Designing a minibinder against SsrA-binding protein

The target, SsrA-binding protein: MSIIDNRKASHDYFIEDRYEAGLVLQGWEVKSIRAGRVQLKESYVIVRDGELFLLGMHVSPLPTASTHIHPDAMRTRKLLLKAEEIHKLIGKVEQRGFTLVPLNLHYKNGRVKLDFALGRGKKLYDKRDTSREKDWLRERERVMKHDTRRRSD

The starting binder, 69 residues long: DDELERQRFMLDFQLYASYSDEEDLEEAFRLMPQVFRAPKGSRERRRLRREYDRVMERVRRQVRRKLRQ

In silico complex, binder last:
């Protein structure tokens, strides 16, 4: 059952492959999401160190939430996917021009799930800056080839 | 155009995610929407833009340093 849609995602991005992930949530966040105190607008998924994270989801604490000192409404949340699915996704993200965009939150078997997708920015497509795109691709290739053996200055 | 800038930021953000300090990268991510929410031409937007630019310069230096290895 749907909790919230990120309709701006398909407005701003061409949507390609879709994925469904679990989220690592704190108990107060689950309660807040059940009460509809969540915003998905302006959130994004990133790949970092072989894992997926949801950035920018806003979850507002309920008034009855614990008075412990740190409910962080905007904290980074880890996503849960099978390892083989993560590997396939990473391979596709290494293609140029993809941003991982959240599409919705929903319930599946009583658990909060995130649908997200590979998206290509419509504004970037319209501006087709081949020089900037080539610079981005060279930067990406350089960065990816250094990954196995980094050095400090 | 705020949306074009946001889309470019997200491509750069994804590119830099494994090669920069997590704290700086997340600070940049938190600042970017605040810049766009501030009224265009306002002092607050200019202040937020300067702060964002400072953080992104640190991120880019970190990435360049690692690429020289």
């Amino acid at each position: 059952m749907s909790i919230i849609d990120n309709r701006k995602a398909s407005h701003d991005y061409f949507i390609e492959d879709r994925y469904e992930a679990g989220l690592v949530l704190q108990g107060w966040e689950v309660k807040s999401i059940r009460a509809g105190r969540v915003q998905l607008k302006e959130s994004y998924v990133i790949v970092r160190d072989g894992e997926l994270f949801l950035l920018g989801m806003h979850v507002s604490p309920l008034p009855t939430a614990s008075t412990h000192i740190h409910p962080d409404a905007m904290r980074t949340r880890k996503l849960l996917l099978k390892a083989e699915e993560i590997h396939k996704l990473i391979g596709k993200v290494e293609q140029r021009g993809f941003t991982l965009v959240p599409l919705n939150l929903h319930y599946k078997n009583g658990r909060v799930k995130l649908d997200f997708a590979l998206g290509r920015g419509k504004k970037l497509y319209d501006k087709r800056d081949t020089s900037r795109e080539k610079d981005w691709l060279r930067e990406r290739e350089r960065v990816m080839k250094h990954d196995t053996r980094r050095r400090s200055d | 155009d705020d949306e074009l800038e946001r889309q470019r930021f997200m491509l750069d953000f994804q590119l830099y995610a494994s090669y920069s300090d997590e704290e700086d990268l997340e600070e940049a991510f938190r600042l970017m929407p605040q810049v766009f929410r501030a009224p265009k031409g306002s002092r607050e937007r200019r202040r937020l833009r300067r702060e964002y630019d400072r953080v992104m310069e640190r991120v880019r230096r970190q990435v360049r340093r690692k690429l020289r290895q």

The binder's first helix lay across a site formed by target strand residues Tyr44 to Arg48 and by helical residues including Lys123, Leu124, Trp136 and Val143. Its second helix reached target Glu42, Leu55 and Thr76, while its third touched target Val143 and His146. All structures and outcomes here were computed rather than measured, with each effect judged from a predicted interface.

1. With lysine in place of binder Met10, computed binding went down. The methionine, in the first helix, had rested against target Tyr44. Lysine kept that contact, reached target Thr99 and hydrogen-bonded to Tyr13, but binder Glu3, Gln7 and Phe13 each lost an interaction. The cost of partly burying a charge may have outweighed the new contacts.

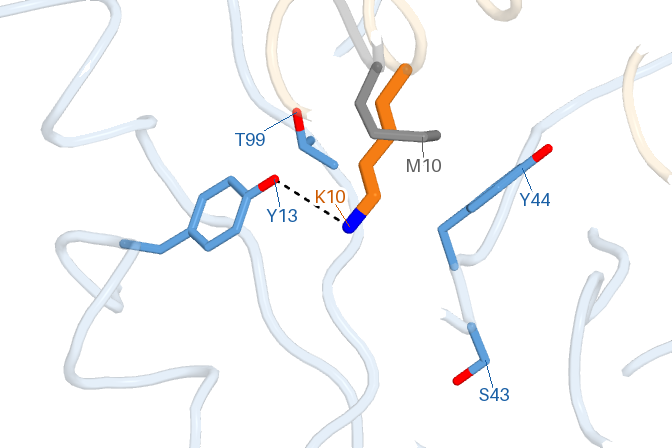
Lysine in place of binder Met10, with the old side chain gray, the new one orange, and target Tyr13, Tyr44 and Thr99 blue. Each close-up shows one of several predicted models, with close polar atoms joined by dashes; the text goes by what most predictions agree on, which may be fewer bonds.

2. Alanine in place of Glu22, in the binder's second helix, sent computed binding up and became part of the running best. Contact with target Arg48 nearly vanished, while binder Arg30 gained a salt bridge to target Asp72 and a hydrogen bond to the backbone of Met74. The benefit may therefore have been indirect, arising from how the helix settled in this design.

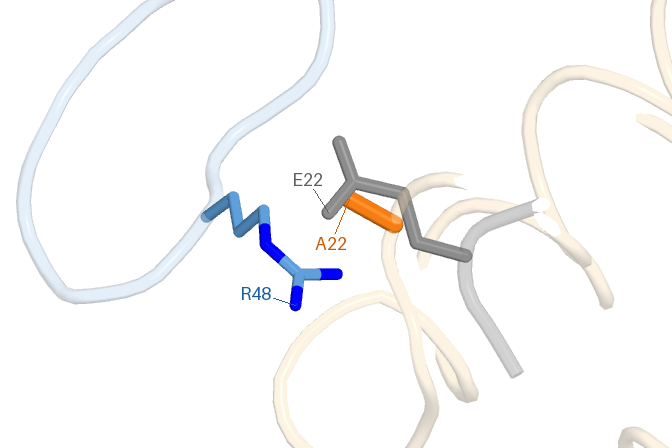
Alanine in place of binder Glu22, beside target Arg48.

3. Computed binding went down with isoleucine in place of binder Leu15. From the first helix, leucine had touched target Arg140, Val143 and Met144, whereas isoleucine reached only Arg140. The two are equal in size, but isoleucine branches nearer the backbone, which probably suited the surface of this target helix less well.

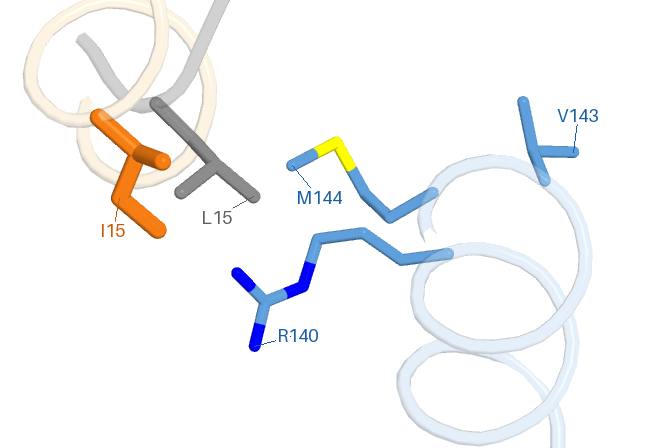
Isoleucine in place of binder Leu15, with target Arg140, Val143 and Met144.

4. This step put serine in place of binder Asp12 and valine in place of Gln14, and computed binding went down sharply. Glutamine had lain against target Ile46, Val47 and Val93 and hydrogen-bonded to the Val47 backbone. Valine, short and nonpolar, kept only Val93. Serine touched target Glu139 instead of bonding to Trp136, and the whole binder shifted. Either substitution could have contributed.

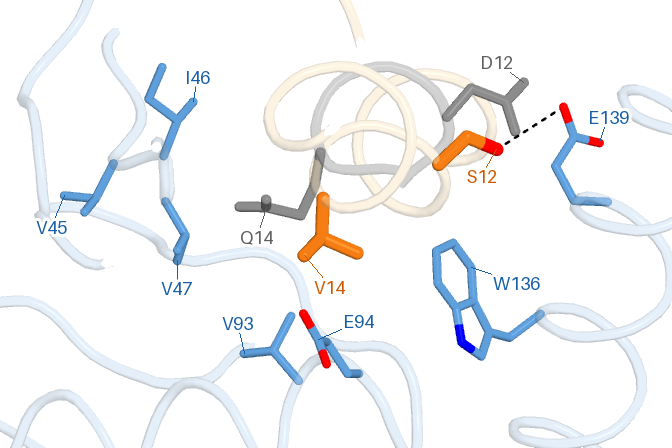
Serine and valine in place of binder Asp12 and Gln14, with target Val47, Val93, Trp136 and Glu139.

5. Asparagine in place of binder Leu11, with methionine in place of Gln14, drove computed binding far down. Leucine had fitted among target Gly97, Phe98, Leu124 and Trp136, and the polar asparagine lost both aromatic partners. Methionine retained target Val47 and Val93 but could not make the backbone hydrogen bond. Both losses plausibly mattered.

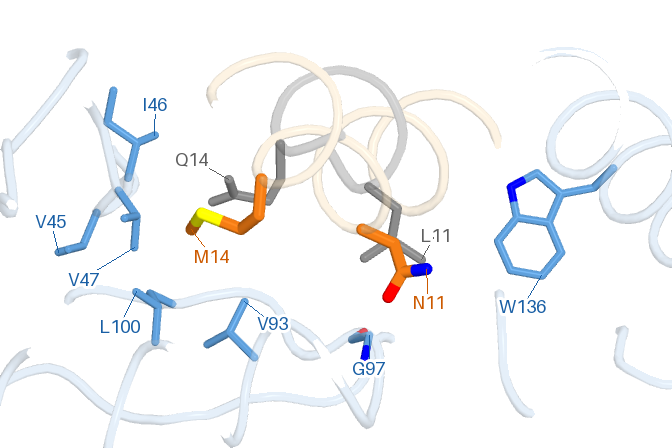
Asparagine and methionine in place of binder Leu11 and Gln14, with target Val47, Val93, Gly97 and Trp136.

6. With methionine in place of binder Asp12 as the sole substitution, computed binding went down. Aspartate had hydrogen-bonded to target Trp136, while methionine found no lasting partner, and two contacts elsewhere were lost, at target Met144 and Asp72. A short hydrogen-bond acceptor seemed to suit this tryptophan better than a flexible hydrophobic chain did.

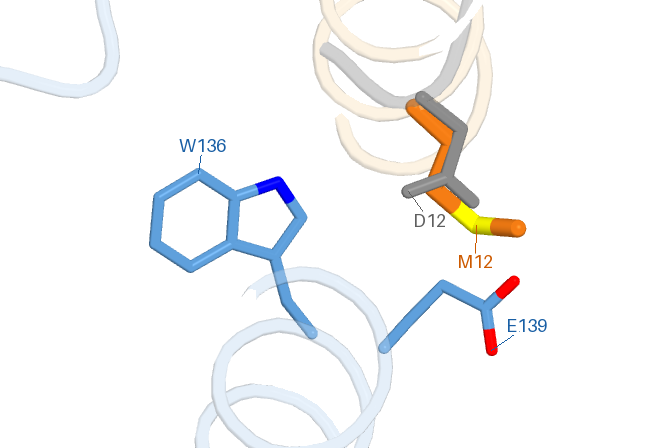
Methionine in place of binder Asp12, near target Trp136 and Glu139.

7. Computed binding went down steeply with glutamine in place of binder Leu4 and valine in place of Gln14. Leucine, early in the first helix, had covered target Lys123, Leu124 and Lys127, but its replacement met only Lys123. Valine again gave up target Ile46 and Val47. The helix apparently loosened at two places, whose costs could not be separated.

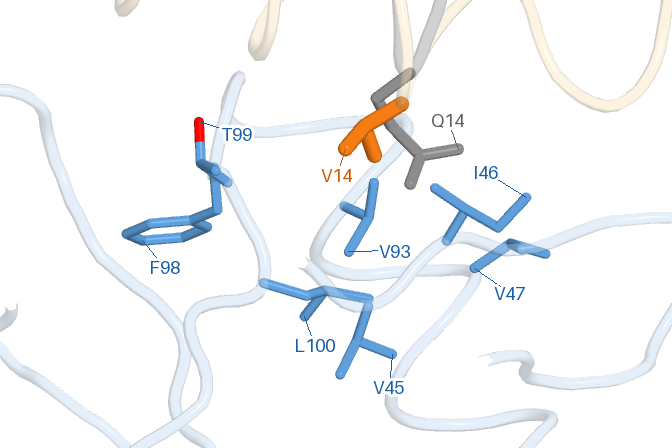
Valine in place of binder Gln14, with target Ile46, Val47 and Val93.

8. The binder received serine in place of Asp1, methionine in place of Gln14 and tyrosine in place of Phe29, and computed binding went far down. Serine lost the salt bridge to target Lys123, and tyrosine kept target Tyr44 and Leu55 but not Gly56. Methionine lacked the bond to the target Val47 backbone. That loss accompanied every replacement of Gln14, suggesting a shared cause, although none was tested alone.

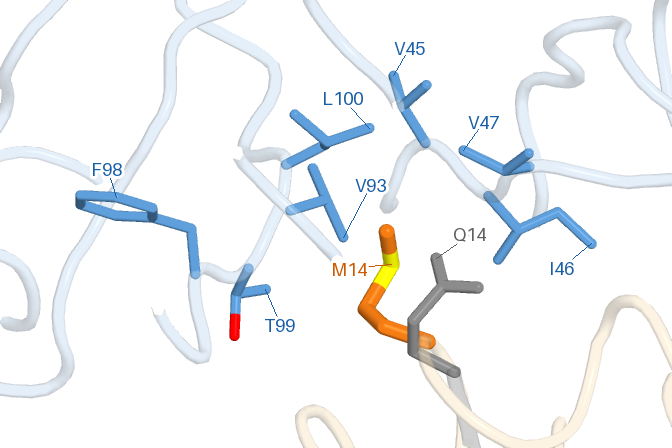
Methionine in place of binder Gln14, with target Ile46, Val47 and Leu100.

9. With leucine in place of both Glu3 and Pro33 of the binder, computed binding went up, and the pair was carried forward. Leu3 still touched target Asp12 and Lys123, giving up a salt bridge to Lys8 but removing a negative charge near that aspartate. Leu33 made fuller contact with target Glu42, which also gained a salt bridge from binder Arg6. Reduced repulsion, closer packing or both could explain the gain.

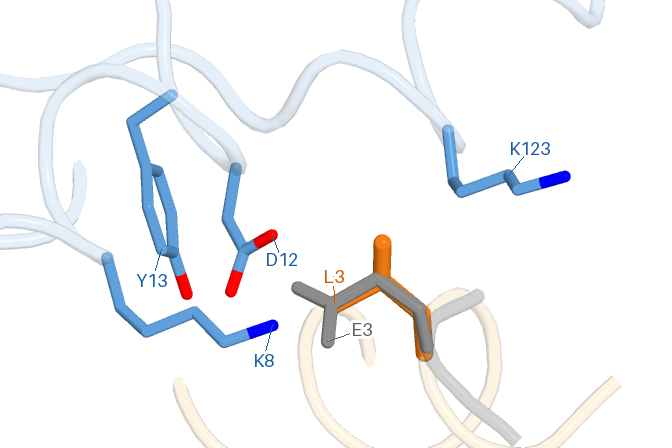
Leucine in place of binder Glu3, with target Lys8, Asp12 and Lys123.

10. Tryptophan in place of binder Phe13, glutamate in place of Arg30 and proline in place of Leu33 together sent computed binding sharply down. Tryptophan kept target Ile46 but lost Leu55, and proline let go of target Glu42. Glu30 lost the arginine's bonds to target Asp72 and Met74, and its negative charge was probably unwelcome near the aspartate.

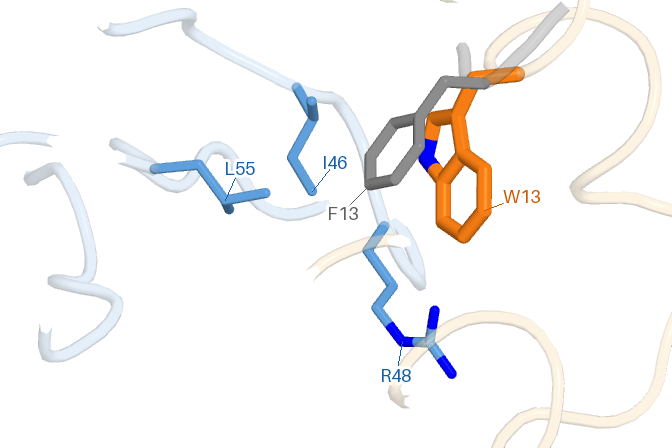
Tryptophan in place of binder Phe13, with target Ile46, Arg48 and Leu55.

11. With glutamate in place of binder Tyr16, isoleucine in place of Phe29 and arginine in place of Leu33, computed binding went down a long way. The phenylalanine ring had spanned target Tyr44, Leu55 and Gly56, whereas isoleucine touched only Leu55. Arg33 met target Gly56 instead of Glu42, and binder position 16 had no stable contact in either form. Losing the broad ring was a likely contributor.

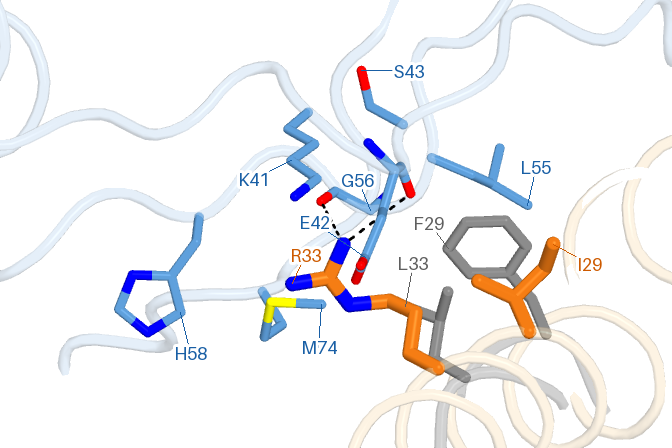
Isoleucine and arginine in place of binder Phe29 and Leu33, with target Glu42, Leu55 and Gly56.

12. This step put leucine in place of binder Phe9, isoleucine in place of Met10 and proline in place of Arg43; computed binding went up, and all three joined the running best. Isoleucine stayed on target Tyr44 and exchanged Ile46 for Thr99. Neither binder position 9 nor position 43, in the third helix, held the target before or after, and binder Leu11 and Phe13 lost some packing. The contacts did not explain the gain.

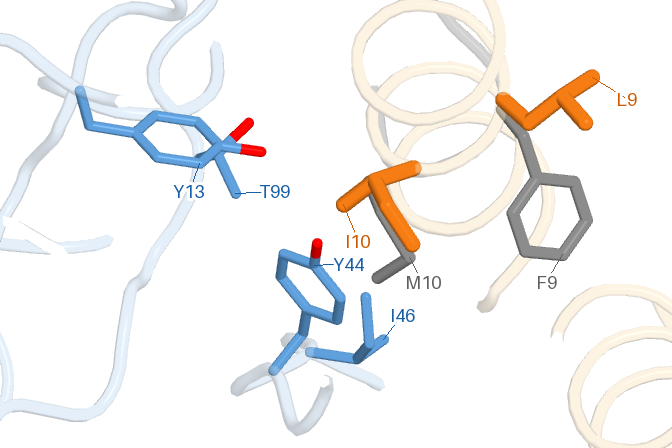
Leucine and isoleucine in place of binder Phe9 and Met10, with target Tyr44, Ile46 and Thr99.

13. Glutamate in place of binder Arg8, isoleucine in place of Asp21 and glutamine in place of Glu26 took computed binding far down. Arg8 had formed a salt bridge with target Glu133, Glu26 had hydrogen-bonded to target Thr76, and the loop residue Asp21 had only grazed target Arg48. The altered binder could not be placed reliably, so its contacts and the cause of the drop remained uncertain.

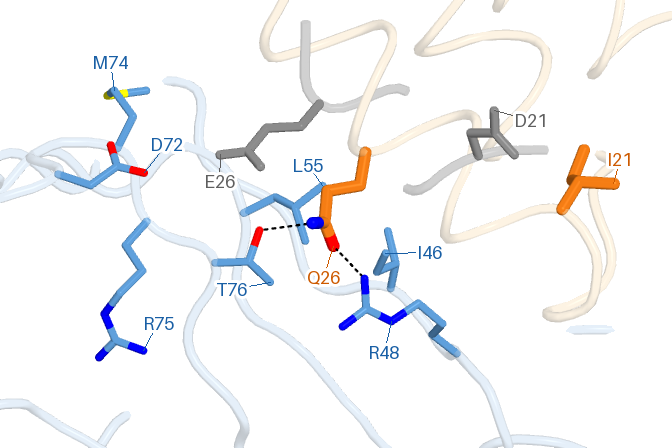
Isoleucine and glutamine in place of binder Asp21 and Glu26, with target Arg48, Asp72 and Thr76.

14. Methionine in place of binder Leu25 left computed binding about level and was not kept. Leucine, in the second helix, had just brushed target Arg48, and methionine made no persistent contact. There was apparently little at stake in this exchange.

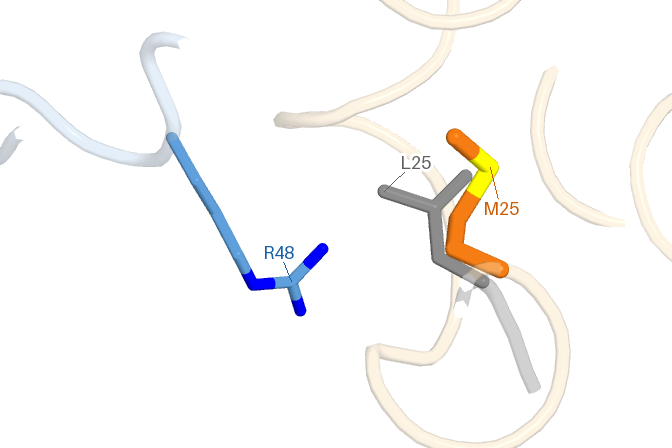
Methionine in place of binder Leu25, near target Arg48.

15. With alanine in place of binder Leu15, methionine in place of Tyr19 and glutamine in place of Arg30, computed binding went down. Alanine kept target Arg140 and traded Val143 for Met144, while Met19 gained a contact with target His146. Neutral Gln30 lost the bonds to target Asp72 and Met74. The new contacts seemingly failed to repay these losses.

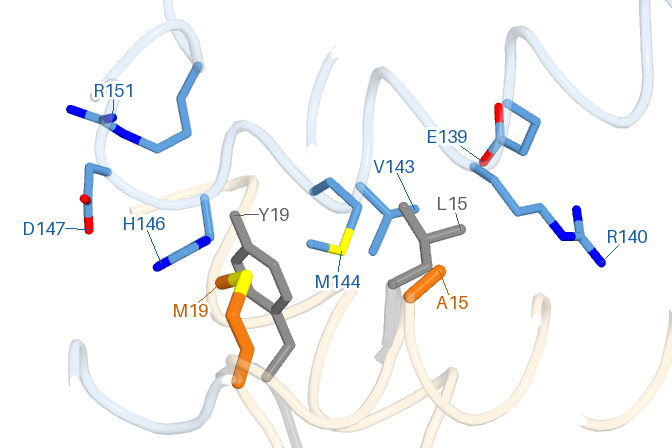
Alanine and methionine in place of binder Leu15 and Tyr19, with target Arg140, Val143, Met144 and His146.

16. Asparagine in place of binder Ser18 made little difference to computed binding, so serine stayed. From the loop after the first helix, both residues hydrogen-bonded to the backbone of target Asp49. Either small polar side chain appeared able to fill this role.

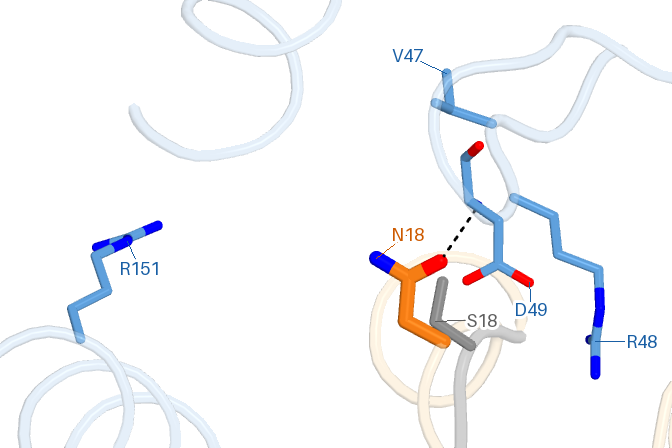
Asparagine in place of binder Ser18, with target Arg48 and Asp49.

17. The binder took glutamate in place of Arg8, tyrosine in place of Leu11 and glutamine in place of Leu67, and computed binding went down heavily. Glu8 formed salt bridges with target Lys127 and Arg132, replacing the arginine's bridge to Glu133, and Tyr11 retained target Leu124 and Trp136. However, binder position 67 lost its backbone hydrogen bond to target His146, and the unchanged Gln14 lost its bond to target Val47. The bulkier tyrosine may have displaced that glutamine, one helical turn away.

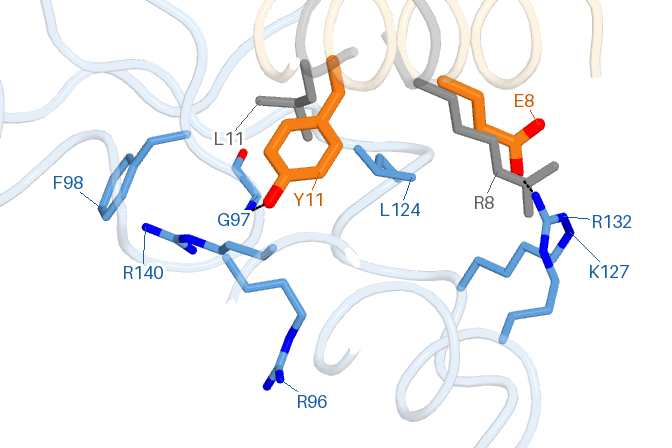
Glutamate and tyrosine in place of binder Arg8 and Leu11, with target Gly97, Leu124, Lys127 and Arg132.

18. With methionine in place of binder Ile10 and glutamate in place of Ala22, computed binding held roughly steady, and the running best stood. Both substitutions restored starting residues. Methionine kept target Tyr44 without Thr99, and position 22 touched target Arg48 either way. Unless their effects cancelled, neither Ile10 nor Ala22 seemed essential in this background.

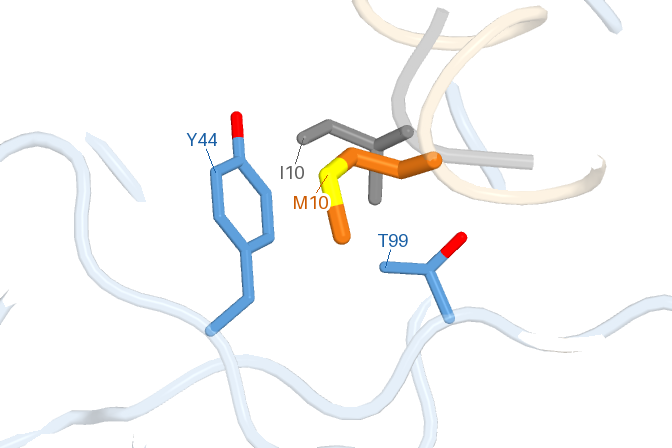
Methionine in place of binder Ile10, with target Tyr44 and Thr99.

The best design overall came from step 12: DDLLERQRLILDFQLYASYSDAEDLEEAFRLMLQVFRAPKGSPERRRLRREYDRVMERVRRQVRRKLRQ

It differed from the start at Leu3, Leu9, Ile10, Ala22, Leu33 and Pro43. Its computed binding was far higher, and its interface was predicted with confidence.

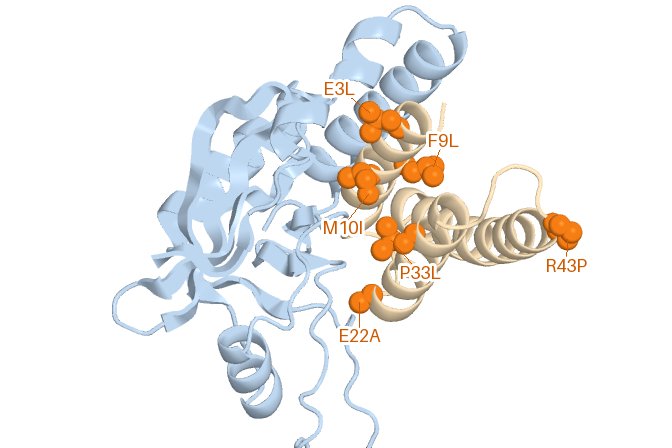
The whole final complex, with the target pale blue, the binder pale orange and side chains changed from the start as orange spheres.

The predictions favored a first helix with glutamine at position 14 to bond to the target Val47 backbone, aspartate at 12 for target Trp136, and leucines at 4, 11 and 15 along target Leu124, Trp136 and Val143. Of these, only positions 12 and 15 were tested singly. Binder position 10 suited methionine or isoleucine against target Tyr44, and position 18 accepted serine or asparagine. On the second helix, the favored designs laid Phe29 across target Tyr44, Leu55 and Gly56, with Arg30 reaching target Asp72 and Glu26 bonding to target Thr76. Leucines at binder positions 3 and 33 helped as a pair. The predictions argued against lysine at 10, methionine at 12 and isoleucine at 15, and, from combined substitutions, against replacing Gln14, Leu11, Phe29 or Arg30.